# Reading an Interface on the Toxin VapC

## The target and its site

The target is ribonuclease VapC from bacteria, the toxin half of a toxin–antitoxin pair; the chain used here may be one domain of it.

Target sequence: MRAYVVDTDVLVAAFRSDSGASRQVLEAARARRFNLLLSVPLMLEYESVLTRPEHLAASGASREDVSAVLDELASVAKRVQLLIRTRPLLSDANDEMVLETAINGRADAIVTFNDRDFRPVATRFRCSVLRPVEVIRRLAEEAE

The site is a mixed surface. A loop running from the target's Ser17 to Gly20 leads into a helix that begins with Ala21 and Ser22. Nearby lie the ring of Phe113 and a second helix carrying Ile136, Arg137 and Ala140. Small, greasy and charged patches therefore sit side by side, with Arg16, Arg131 and Arg137 positive and Asp18 negative.

The binder is a minibinder of 91 residues. It faces this site mainly with its helices 2 and 3.

Starting binder sequence: MKKEELIKELEKGIKKLEKADEKSNINLSKQFKKPVEFNFKDDPELKKKAKELKNIVLDIMGLIDEVEREPTEEKKEKLIKKIKKLIKKLQ

The two are predicted to dock like this:
Amino acid sequence: MRAYVVDTDVLVAAFRSDSGASRQVLEAARARRFNLLLSVPLMLEYESVLTRPEHLAASGASREDVSAVLDELASVAKRVQLLIRTRPLLSDANDEMVLETAINGRADAIVTFNDRDFRPVATRFRCSVLRPVEVIRRLAEEAE
Amino acid sequence: MKKEELIKELEKGIKKLEKADEKSNINLSKQFKKPVEFNFKDDPELKKKAKELKNIVLDIMGLIDEVEREPTEEKKEKLIKKIKKLIKKLQ
């Protein structure tokens, strides 16, 4: 079963819309259709971003809703220890947390909308970069 | 959900997209709540089209992400076109 790290931008989209591919990625993780990789720093980043006032307003979620979803993700996820620290390879500190989690967790892919920034770096570590719809296509093909 | 109800919801989604401008917040959650579950048991023609219909629905879910993140006219047009294609295949 494939191991994925999910970028924060995908969770933002998943909370905003219950009908898009990002929501389906979130549901697939909750259903253990892939091995979700999480580190403590990435989990804290998820909480920080998803509870910003503009994101709560866009999703209609409460802070308690965010906490409940993140607790569920933590319960199904494979925990990754950040034992190998990379030098900053990306311009965004949030992107660096995603990359470090992927490297230390031996992720098969990073799931993100920011594929142009991740792809040149992730391929050096044998890690693919997928948009949410590409994850859902792979899962649909595997269920065949 | 029945095929006819699904078509009506998709048509409502198209109208909402056509009326929206770049300043509008677009939310299709009520029109396209959970992934469309087709009941193919009673419609052998839809069962024959299942793979094609699934692929169109996947494209739509990806385009919904894009439109809701950044609703440009180009992205809205792509989504509308795909929804119309789905409606045509359901009929």

Everything below is computed: a structure prediction model supplies both the shapes and the estimate that judges each variant, and no assay has tested any of them. Each variant is compared with the baseline, the best design so far, which at first is the starting design.

## Helix 2, beside the serine loop

What happens when two mutations enter helix 2 together, phenylalanine 32 to tyrosine and lysine 34 to glutamate?

Predicted affinity decreases greatly, and the starting design remains the baseline. The contacts do not explain why. In the baseline, the binder's Phe32 only grazes the target's Ser19, and Lys34 has no lasting contact. The variant's placement is too uncertain to show what the new side chains do, and the two effects cannot be separated.

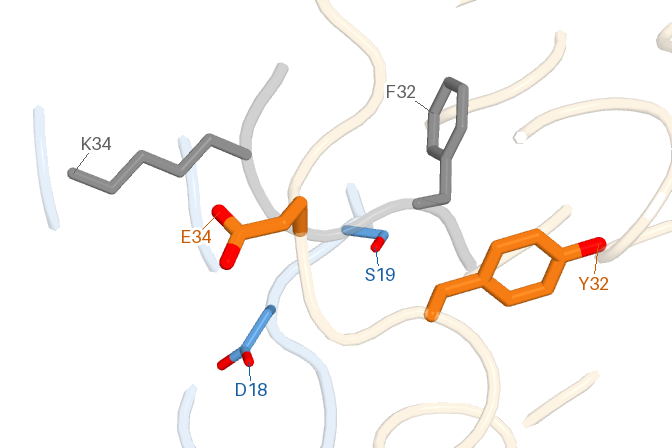
Phenylalanine 32 to tyrosine and lysine 34 to glutamate, with the old side chains gray, the new ones orange and the target's Asp18 and Ser19 blue. Here and below, any dashes link polar atoms that lie close in one sampled model; the text goes by what most predictions agree on, which may be fewer bonds.

## The middle of helix 3

How does the same baseline respond to four mutations: glutamate 5 to lysine in helix 1, and methionine 61 to leucine, aspartate 65 to phenylalanine and glutamate 68 to valine in helix 3?

This is a much poorer predicted binder, so the baseline stands. Glu5 touches nothing on the target, but the other three positions do. Met61 packs against the target's Gly20, Ala21 and Gln24 and shares a backbone-to-backbone hydrogen bond with Ala21. Asp65 hydrogen-bonds to Ser22 and to the backbone of Ala21 and Ser22. Glu68 bonds to Ser17, and its own backbone bonds to Arg16. Valine and phenylalanine side chains cannot form hydrogen bonds, a likely part of the loss, though the model gives no trustworthy placement and the shares stay unknown.

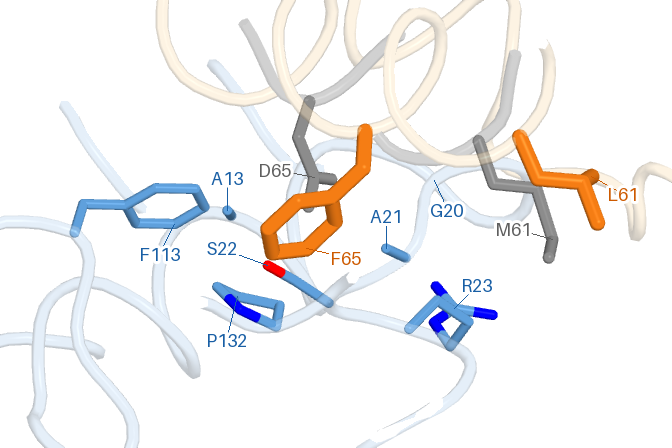
Aspartate 65 to phenylalanine and methionine 61 to leucine, laid onto the earlier design's pose, with the target's Ala13, Gly20, Ala21, Ser22, Arg23, Phe113 and Pro132.

What does methionine 61 to glutamate do on its own?

Predicted affinity falls sharply, and the baseline is unchanged. Met61 lies against the target's Gly20, Ala21 and the carbon chain of Gln24. Glutamate puts a negative charge where a nonpolar side chain had been, which probably suits this close-packed spot badly. Its actual position is not reliably predicted.

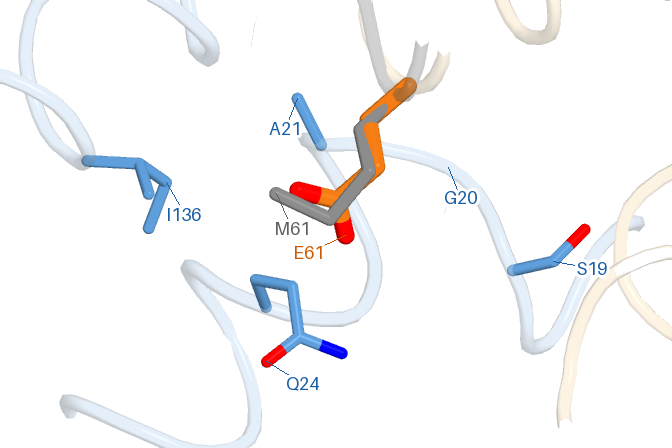
Methionine 61 to glutamate, laid onto the earlier design's pose, with the target's Ser19, Gly20, Ala21, Gln24 and Ile136.

And aspartate 65 to phenylalanine, also alone?

Again the variant is a far poorer predicted binder than the baseline, which is kept. This isolates one mutation from the earlier group of four and shows that it is costly by itself. Asp65 touches the target's Gly20 and Phe113 as well as hydrogen-bonding at Ala21 and Ser22. Phenylalanine offers more greasy surface but cannot replace those side-chain hydrogen bonds, the likeliest reason for the drop.

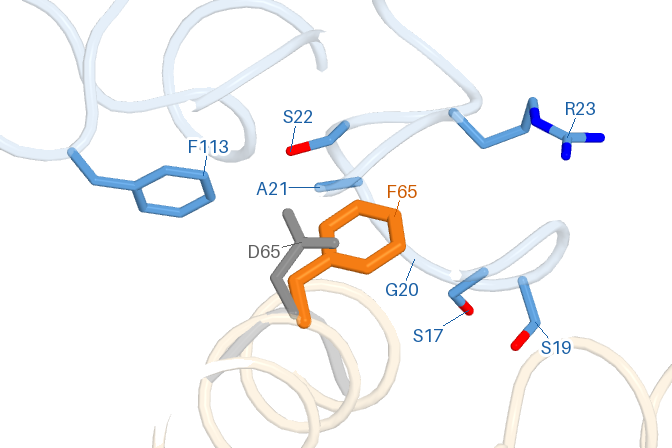
Aspartate 65 to phenylalanine, laid onto the earlier design's pose, with the target's Ser17, Ser19, Gly20, Ala21, Ser22, Arg23 and Phe113.

## The two ends of helix 3

What if both ends of the helix's contact face change, with lysine 54 to leucine and glutamate 68 to lysine?

Predicted affinity decreases by a large margin, leaving the baseline in place. Lys54 forms a salt bridge with the target's Glu144, which uncharged leucine cannot make. At the other end, lysine reverses the charge of Glu68 close to the target's Arg16, plausibly an unfavorable swap. With no confident placement, the pair cannot be divided into separate costs.

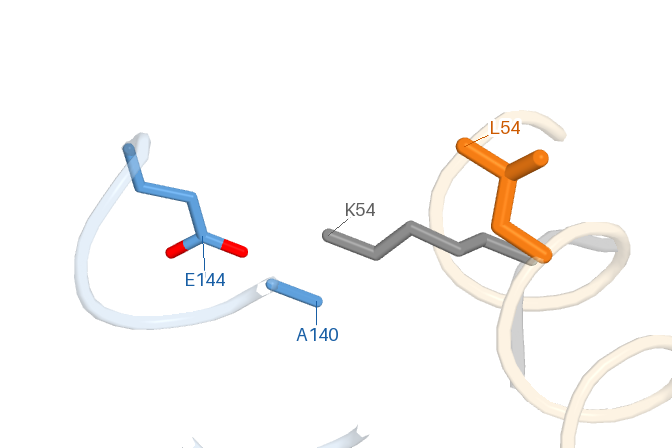
Lysine 54 to leucine, laid onto the earlier design's pose, with the target's Ala140 and Glu144.

Does a different set fare better on helix 3: methionine 61 to leucine, leucine 63 to tyrosine, aspartate 65 to phenylalanine and glutamate 68 to lysine?

It does not; the predicted loss is large and the baseline holds. Leu63 has no steady contact with the target, so its role is unclear. The set includes the change at Asp65 already seen to be harmful alone, and the loss of that residue's hydrogen bonds may account for much of the result. What leucine 61 contributes remains hidden.

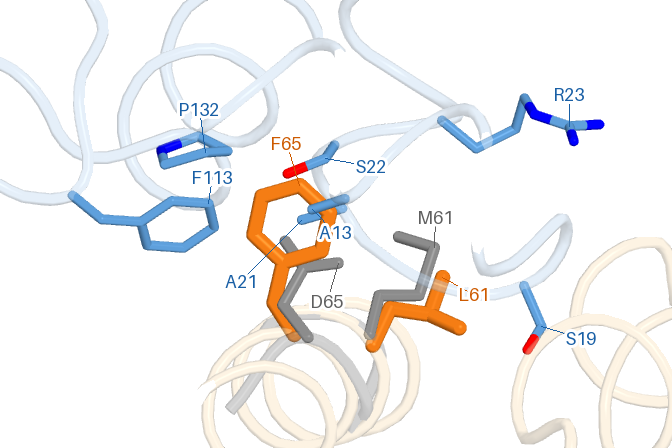
Aspartate 65 to phenylalanine and methionine 61 to leucine, laid onto the earlier design's pose, with the target's Ala13, Ser19, Ala21, Ser22, Arg23, Phe113 and Pro132.

Can other chemistry serve at four contact positions, with methionine 61 to phenylalanine, aspartate 65 to threonine, glutamate 68 to arginine and arginine 69 to glutamine?

The model says no: this is a far poorer predicted binder, and the baseline carries on. Besides the contacts at 61, 65 and 68, the mutations replace Arg69, which packs against the target's Ala13 and Phe113. Threonine and glutamine are polar but uncharged, while arginine 68 puts positive charge near the target's Arg16; these charge changes may matter, but nothing here ranks them.

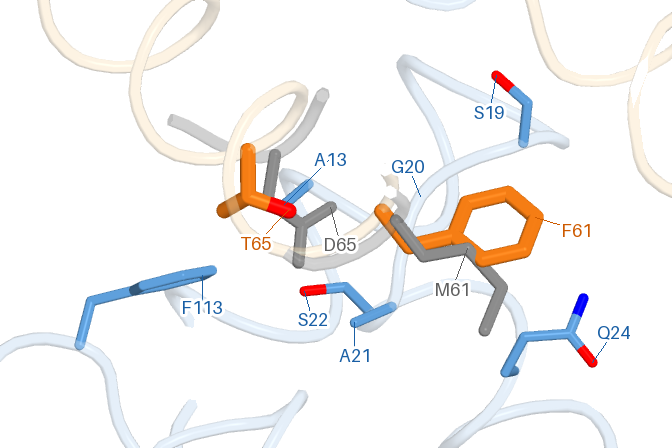
Aspartate 65 to threonine and methionine 61 to phenylalanine, laid onto the earlier design's pose, with the target's Ala13, Ser19, Gly20, Ala21, Ser22, Gln24 and Phe113.

What does lysine 54 to leucine cost when it is the only mutation?

Predicted affinity decreases plainly, though less than when glutamate 68 also changes, and the baseline stays. The likely reason is the lost charge, since leucine cannot pair with the target's Glu144. The new side chain's placement is uncertain.

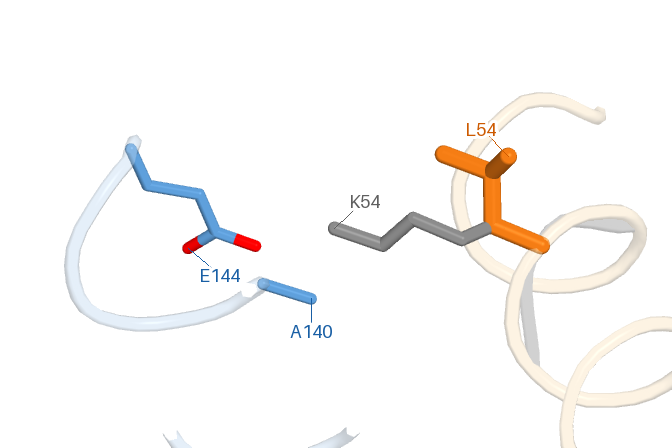
Lysine 54 to leucine alone, laid onto the earlier design's pose, with the target's Ala140 and Glu144.

And arginine 69 to serine alone?

The predicted loss is large, and the baseline is retained. Arg69 reaches the target's Ala13 and Phe113 with a long side chain. Serine is much smaller and probably leaves that surface uncovered, although its pose is not confidently modelled.

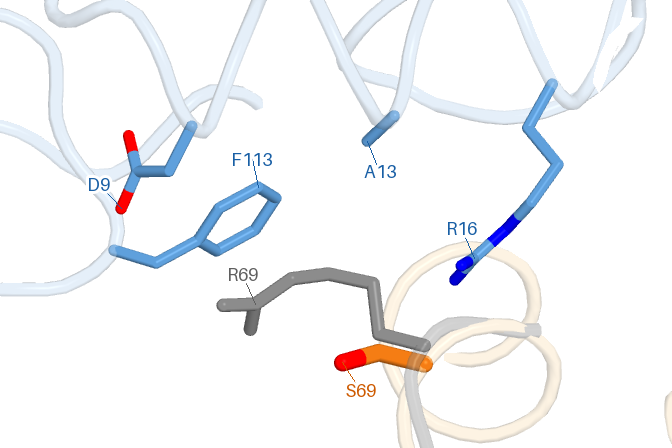
Arginine 69 to serine, with the target's Asp9, Ala13, Arg16 and Phe113.

How does the baseline take lysine 54 to tyrosine, leucine 58 to glutamate, glutamate 68 to lysine and arginine 69 to isoleucine?

Very poorly: predicted affinity drops a long way, and the baseline does not move. Leu58 packs against the target's Ile136 and Arg137, and glutamate gives up that greasy contact with Ile136. Three of the four mutations also remove or reverse a charge. Either kind of change could contribute, and the group does not reveal which dominates.

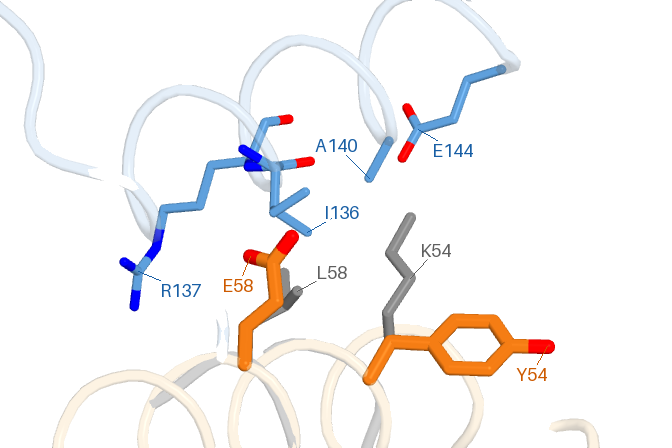
Leucine 58 to glutamate and lysine 54 to tyrosine, laid onto the earlier design's pose, with the target's Ile136, Arg137, Ala140 and Glu144.

## The loop after helix 3, and the helix's flanks

What follows from proline 71 to valine, in the loop beyond helix 3?

Predicted affinity increases, and this variant becomes the baseline. Neither proline nor valine has a steady contact with the target, so any benefit must be indirect. Elsewhere, the binder's Asn27 gains a hydrogen bond to the backbone of the target's Arg16, Ser29 gains one to Ser17, and Glu66 forms a salt bridge with Arg131. Why a change in this loop should bring them is not evident.

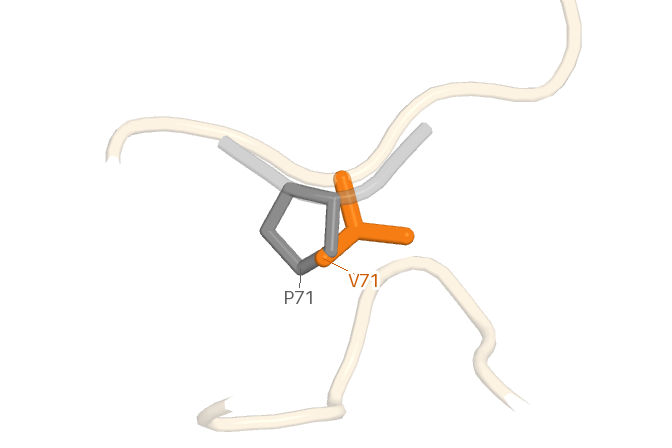
Proline 71 to valine, where no target residue is close enough to be drawn.

With valine 71 in place, what do glutamate 66 to aspartate in helix 3 and lysine 85 to glutamate in helix 4 do?

The pair makes a better predicted binder and is carried forward. The contacts do not say why: aspartate 66 touches the target's Phe113 and Arg131 only lightly, without the salt bridge Glu66 had made, and position 85 is clear of the target before and after. Neither mutation can claim the gain.

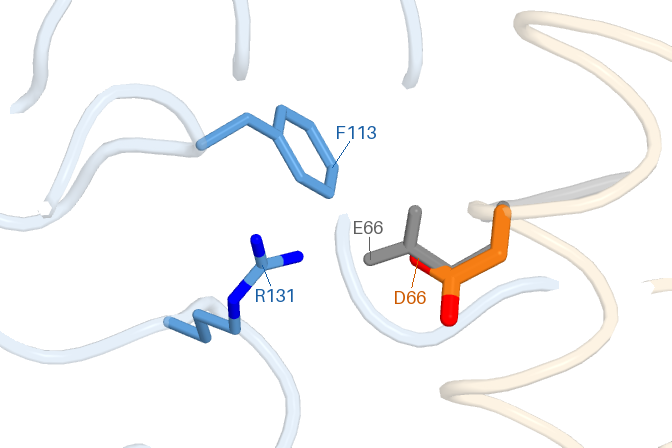
Glutamate 66 to aspartate, with the target's Phe113 and Arg131.

What if four mutations are now added: glutamine 31 to glutamate, aspartate 43 to asparagine, leucine 58 to phenylalanine and leucine 79 to methionine?

Predicted affinity increases again, and all four join the baseline. Only position 58 meets the target. Leu58 had been packing on Arg137 alone; phenylalanine packs on Ile136, Arg137 and Ala140. Its larger aromatic side chain plausibly covers more of this helix, but the other three mutations may also contribute.

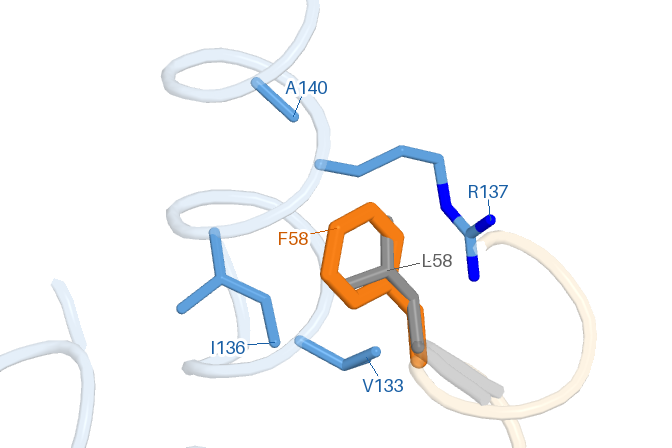
Leucine 58 to phenylalanine, with the target's Val133, Ile136, Arg137 and Ala140.

## The loop before helix 2, and its neighbors

How does this baseline handle asparagine 27 to glutamine, leucine 28 to asparagine, aspartate 59 to proline and glutamate 68 to methionine?

It becomes a far poorer predicted binder, so the mutations are dropped. The binder shifts on the target and gains contacts: glutamine 27 hydrogen-bonds to Arg23 and to the backbone of Phe15, Asp18 and Ser59, and asparagine 28 bonds to Ser19. But Ser29 loses its bonds to Ser17 and Asp18, and proline, having no charge, cannot keep Asp59's salt bridge with Arg137. More contacts do not guarantee a better prediction, and the cost cannot be assigned to one mutation.

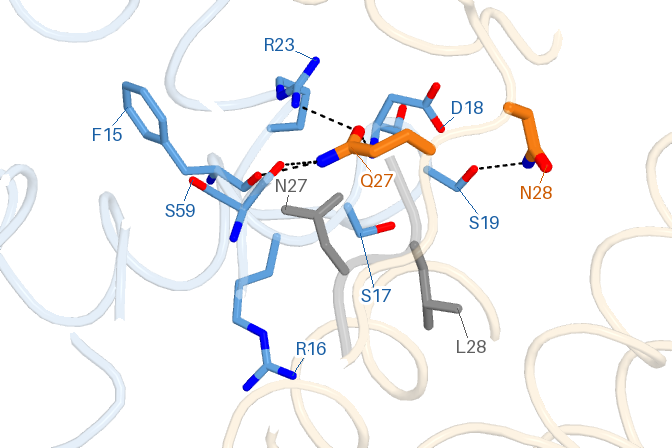
Asparagine 27 to glutamine and leucine 28 to asparagine, the old binder laid onto the new pose, with the target's Phe15, Arg16, Ser17, Asp18, Ser19, Arg23 and Ser59.

What about lysine 33 to asparagine in helix 2, together with aspartate 66 back to glutamate?

Predicted affinity decreases greatly, and the baseline keeps Lys33 and Asp66. Lys33 packs on the target's Asp18 and forms a salt bridge with it; uncharged asparagine only brushes Asp18 and Ser19. At 66, both acids pair with Arg131. The visible loss is thus at 33, which makes it the likelier source, though the mutations are not tested apart.

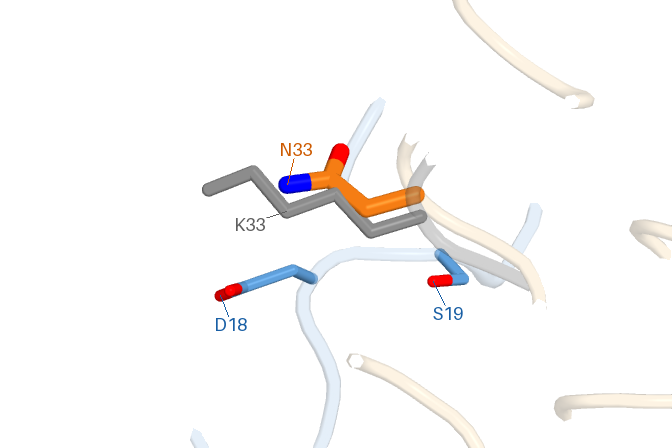
Lysine 33 to asparagine, with the target's Asp18 and Ser19.

Can asparagine 27 to aspartate and arginine 69 to leucine be accommodated together?

Not without a plain fall in predicted affinity; the baseline remains. Aspartate 27 loses the bond to Arg16's backbone, and Ser29 loses its hydrogen bonds to the side chains of Ser17 and Asp18. Leucine 69, however, still packs on Phe113 and also reaches Ala13. Leucine lacks arginine's charge, so packing may not be all that Arg69 provides, but the change at 27 clouds that reading.

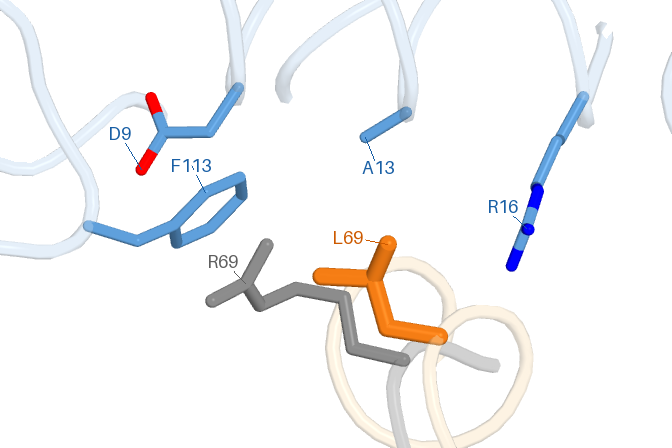
Arginine 69 to leucine, with the target's Asp9, Ala13, Arg16 and Phe113.

What do phenylalanine 32 to leucine and phenylalanine 58 to tyrosine do?

Almost nothing: predicted affinity is about unchanged, and the baseline is kept. Leucine 32 grazes Ser19 just as phenylalanine did, and tyrosine 58 packs on the same Ile136, Arg137 and Ala140. Both residues at 58 are aromatic, which probably explains why that contact survives. Met61 does lose its packing on Ile136, without a clear effect on the outcome.

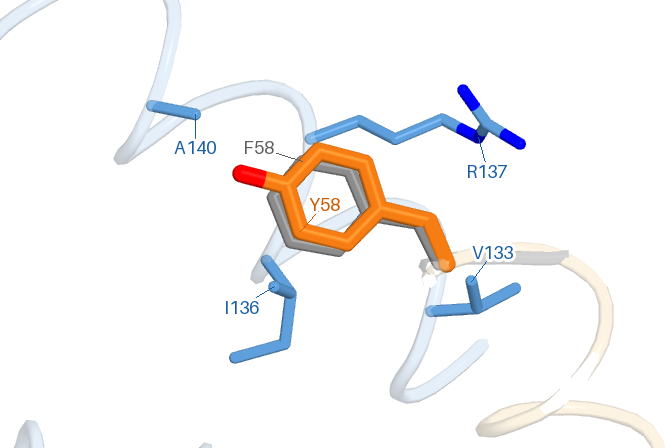
Phenylalanine 58 to tyrosine, with the target's Val133, Ile136, Arg137 and Ala140.

Finally, is arginine 69 to serine any easier to absorb in this improved baseline?

No, it again gives a much poorer predicted binder, and Arg69 stays. Serine loses the packing on Phe113 and barely meets Arg16, most simply because it is too short. Contacts in helix 2 weaken as well: Lys33 no longer packs on Asp18, nor Val36 on Ser19.

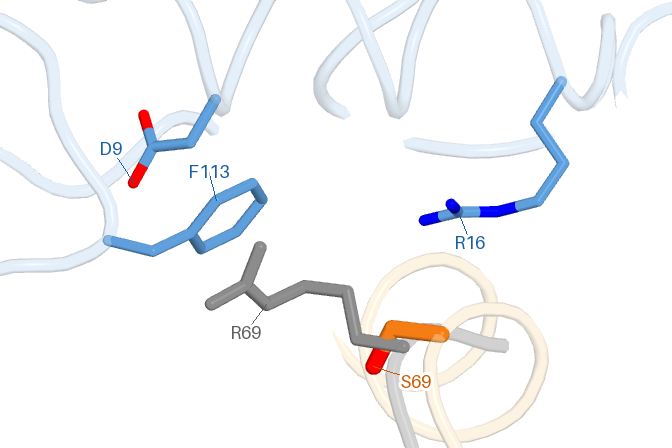
Arginine 69 to serine in the later baseline, with the target's Asp9, Arg16 and Phe113.

The best design is therefore the one combining valine 71, aspartate 66, glutamate 85, glutamate 31, asparagine 43, phenylalanine 58 and methionine 79. Its predicted affinity is far better than the starting design's, and its modelled interface is confident.

Final binder sequence: MKKEELIKELEKGIKKLEKADEKSNINLSKEFKKPVEFNFKDNPELKKKAKELKNIVFDIMGLIDDVEREVTEEKKEKMIKKIKELIKKLQ

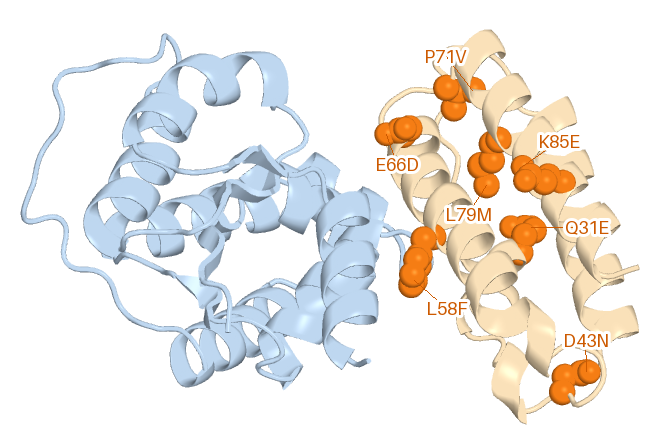
The whole final complex, with the target pale blue, the binder pale orange and the side chains that differ from the start shown as orange spheres.

## What this target wants from a binder

The predictions favor a binder whose helix 3 carries the center of the interface. Position 65 wants aspartate, whose side chain bonds at the target's Ala21 and Ser22; phenylalanine fails there even alone. Position 61 favors a nonpolar side chain against Gly20, Ala21 and Gln24. Glutamate is harmful there, while leucine and phenylalanine appear only in mixed variants and remain unjudged.

Position 69 favors arginine beside Phe113. Serine is costly in both settings, and leucine is doubtful because it was tried only with another mutation. Position 58 suits a broad aromatic side chain against Ile136, Arg137 and Ala140, with phenylalanine and tyrosine looking interchangeable.

Around this core, charge should match charge. Lysine 33 faces Asp18, and an acid at 66 can pair with Arg131. Aspartate 59 pairs with Arg137, though its only replacement came in a group. Lysine 54 helps in the starting design, but its salt bridge is not among the final design's steady contacts. Keeping glutamate 68 near Ser17 is prudent, since every variant that replaces it does much worse, but always with other mutations present. Asparagine 27 and Ser29 add hydrogen bonds around the loop from Arg16 to Asp18, again without a test of either alone.

What to avoid, then, is a greasy side chain at 65, a charge at 61 or a short side chain at 69. It is also unwise to judge a variant by counting its contacts: one shifted pose gains many and is still predicted to bind far worse, while the change at 71 helps without touching the target at all.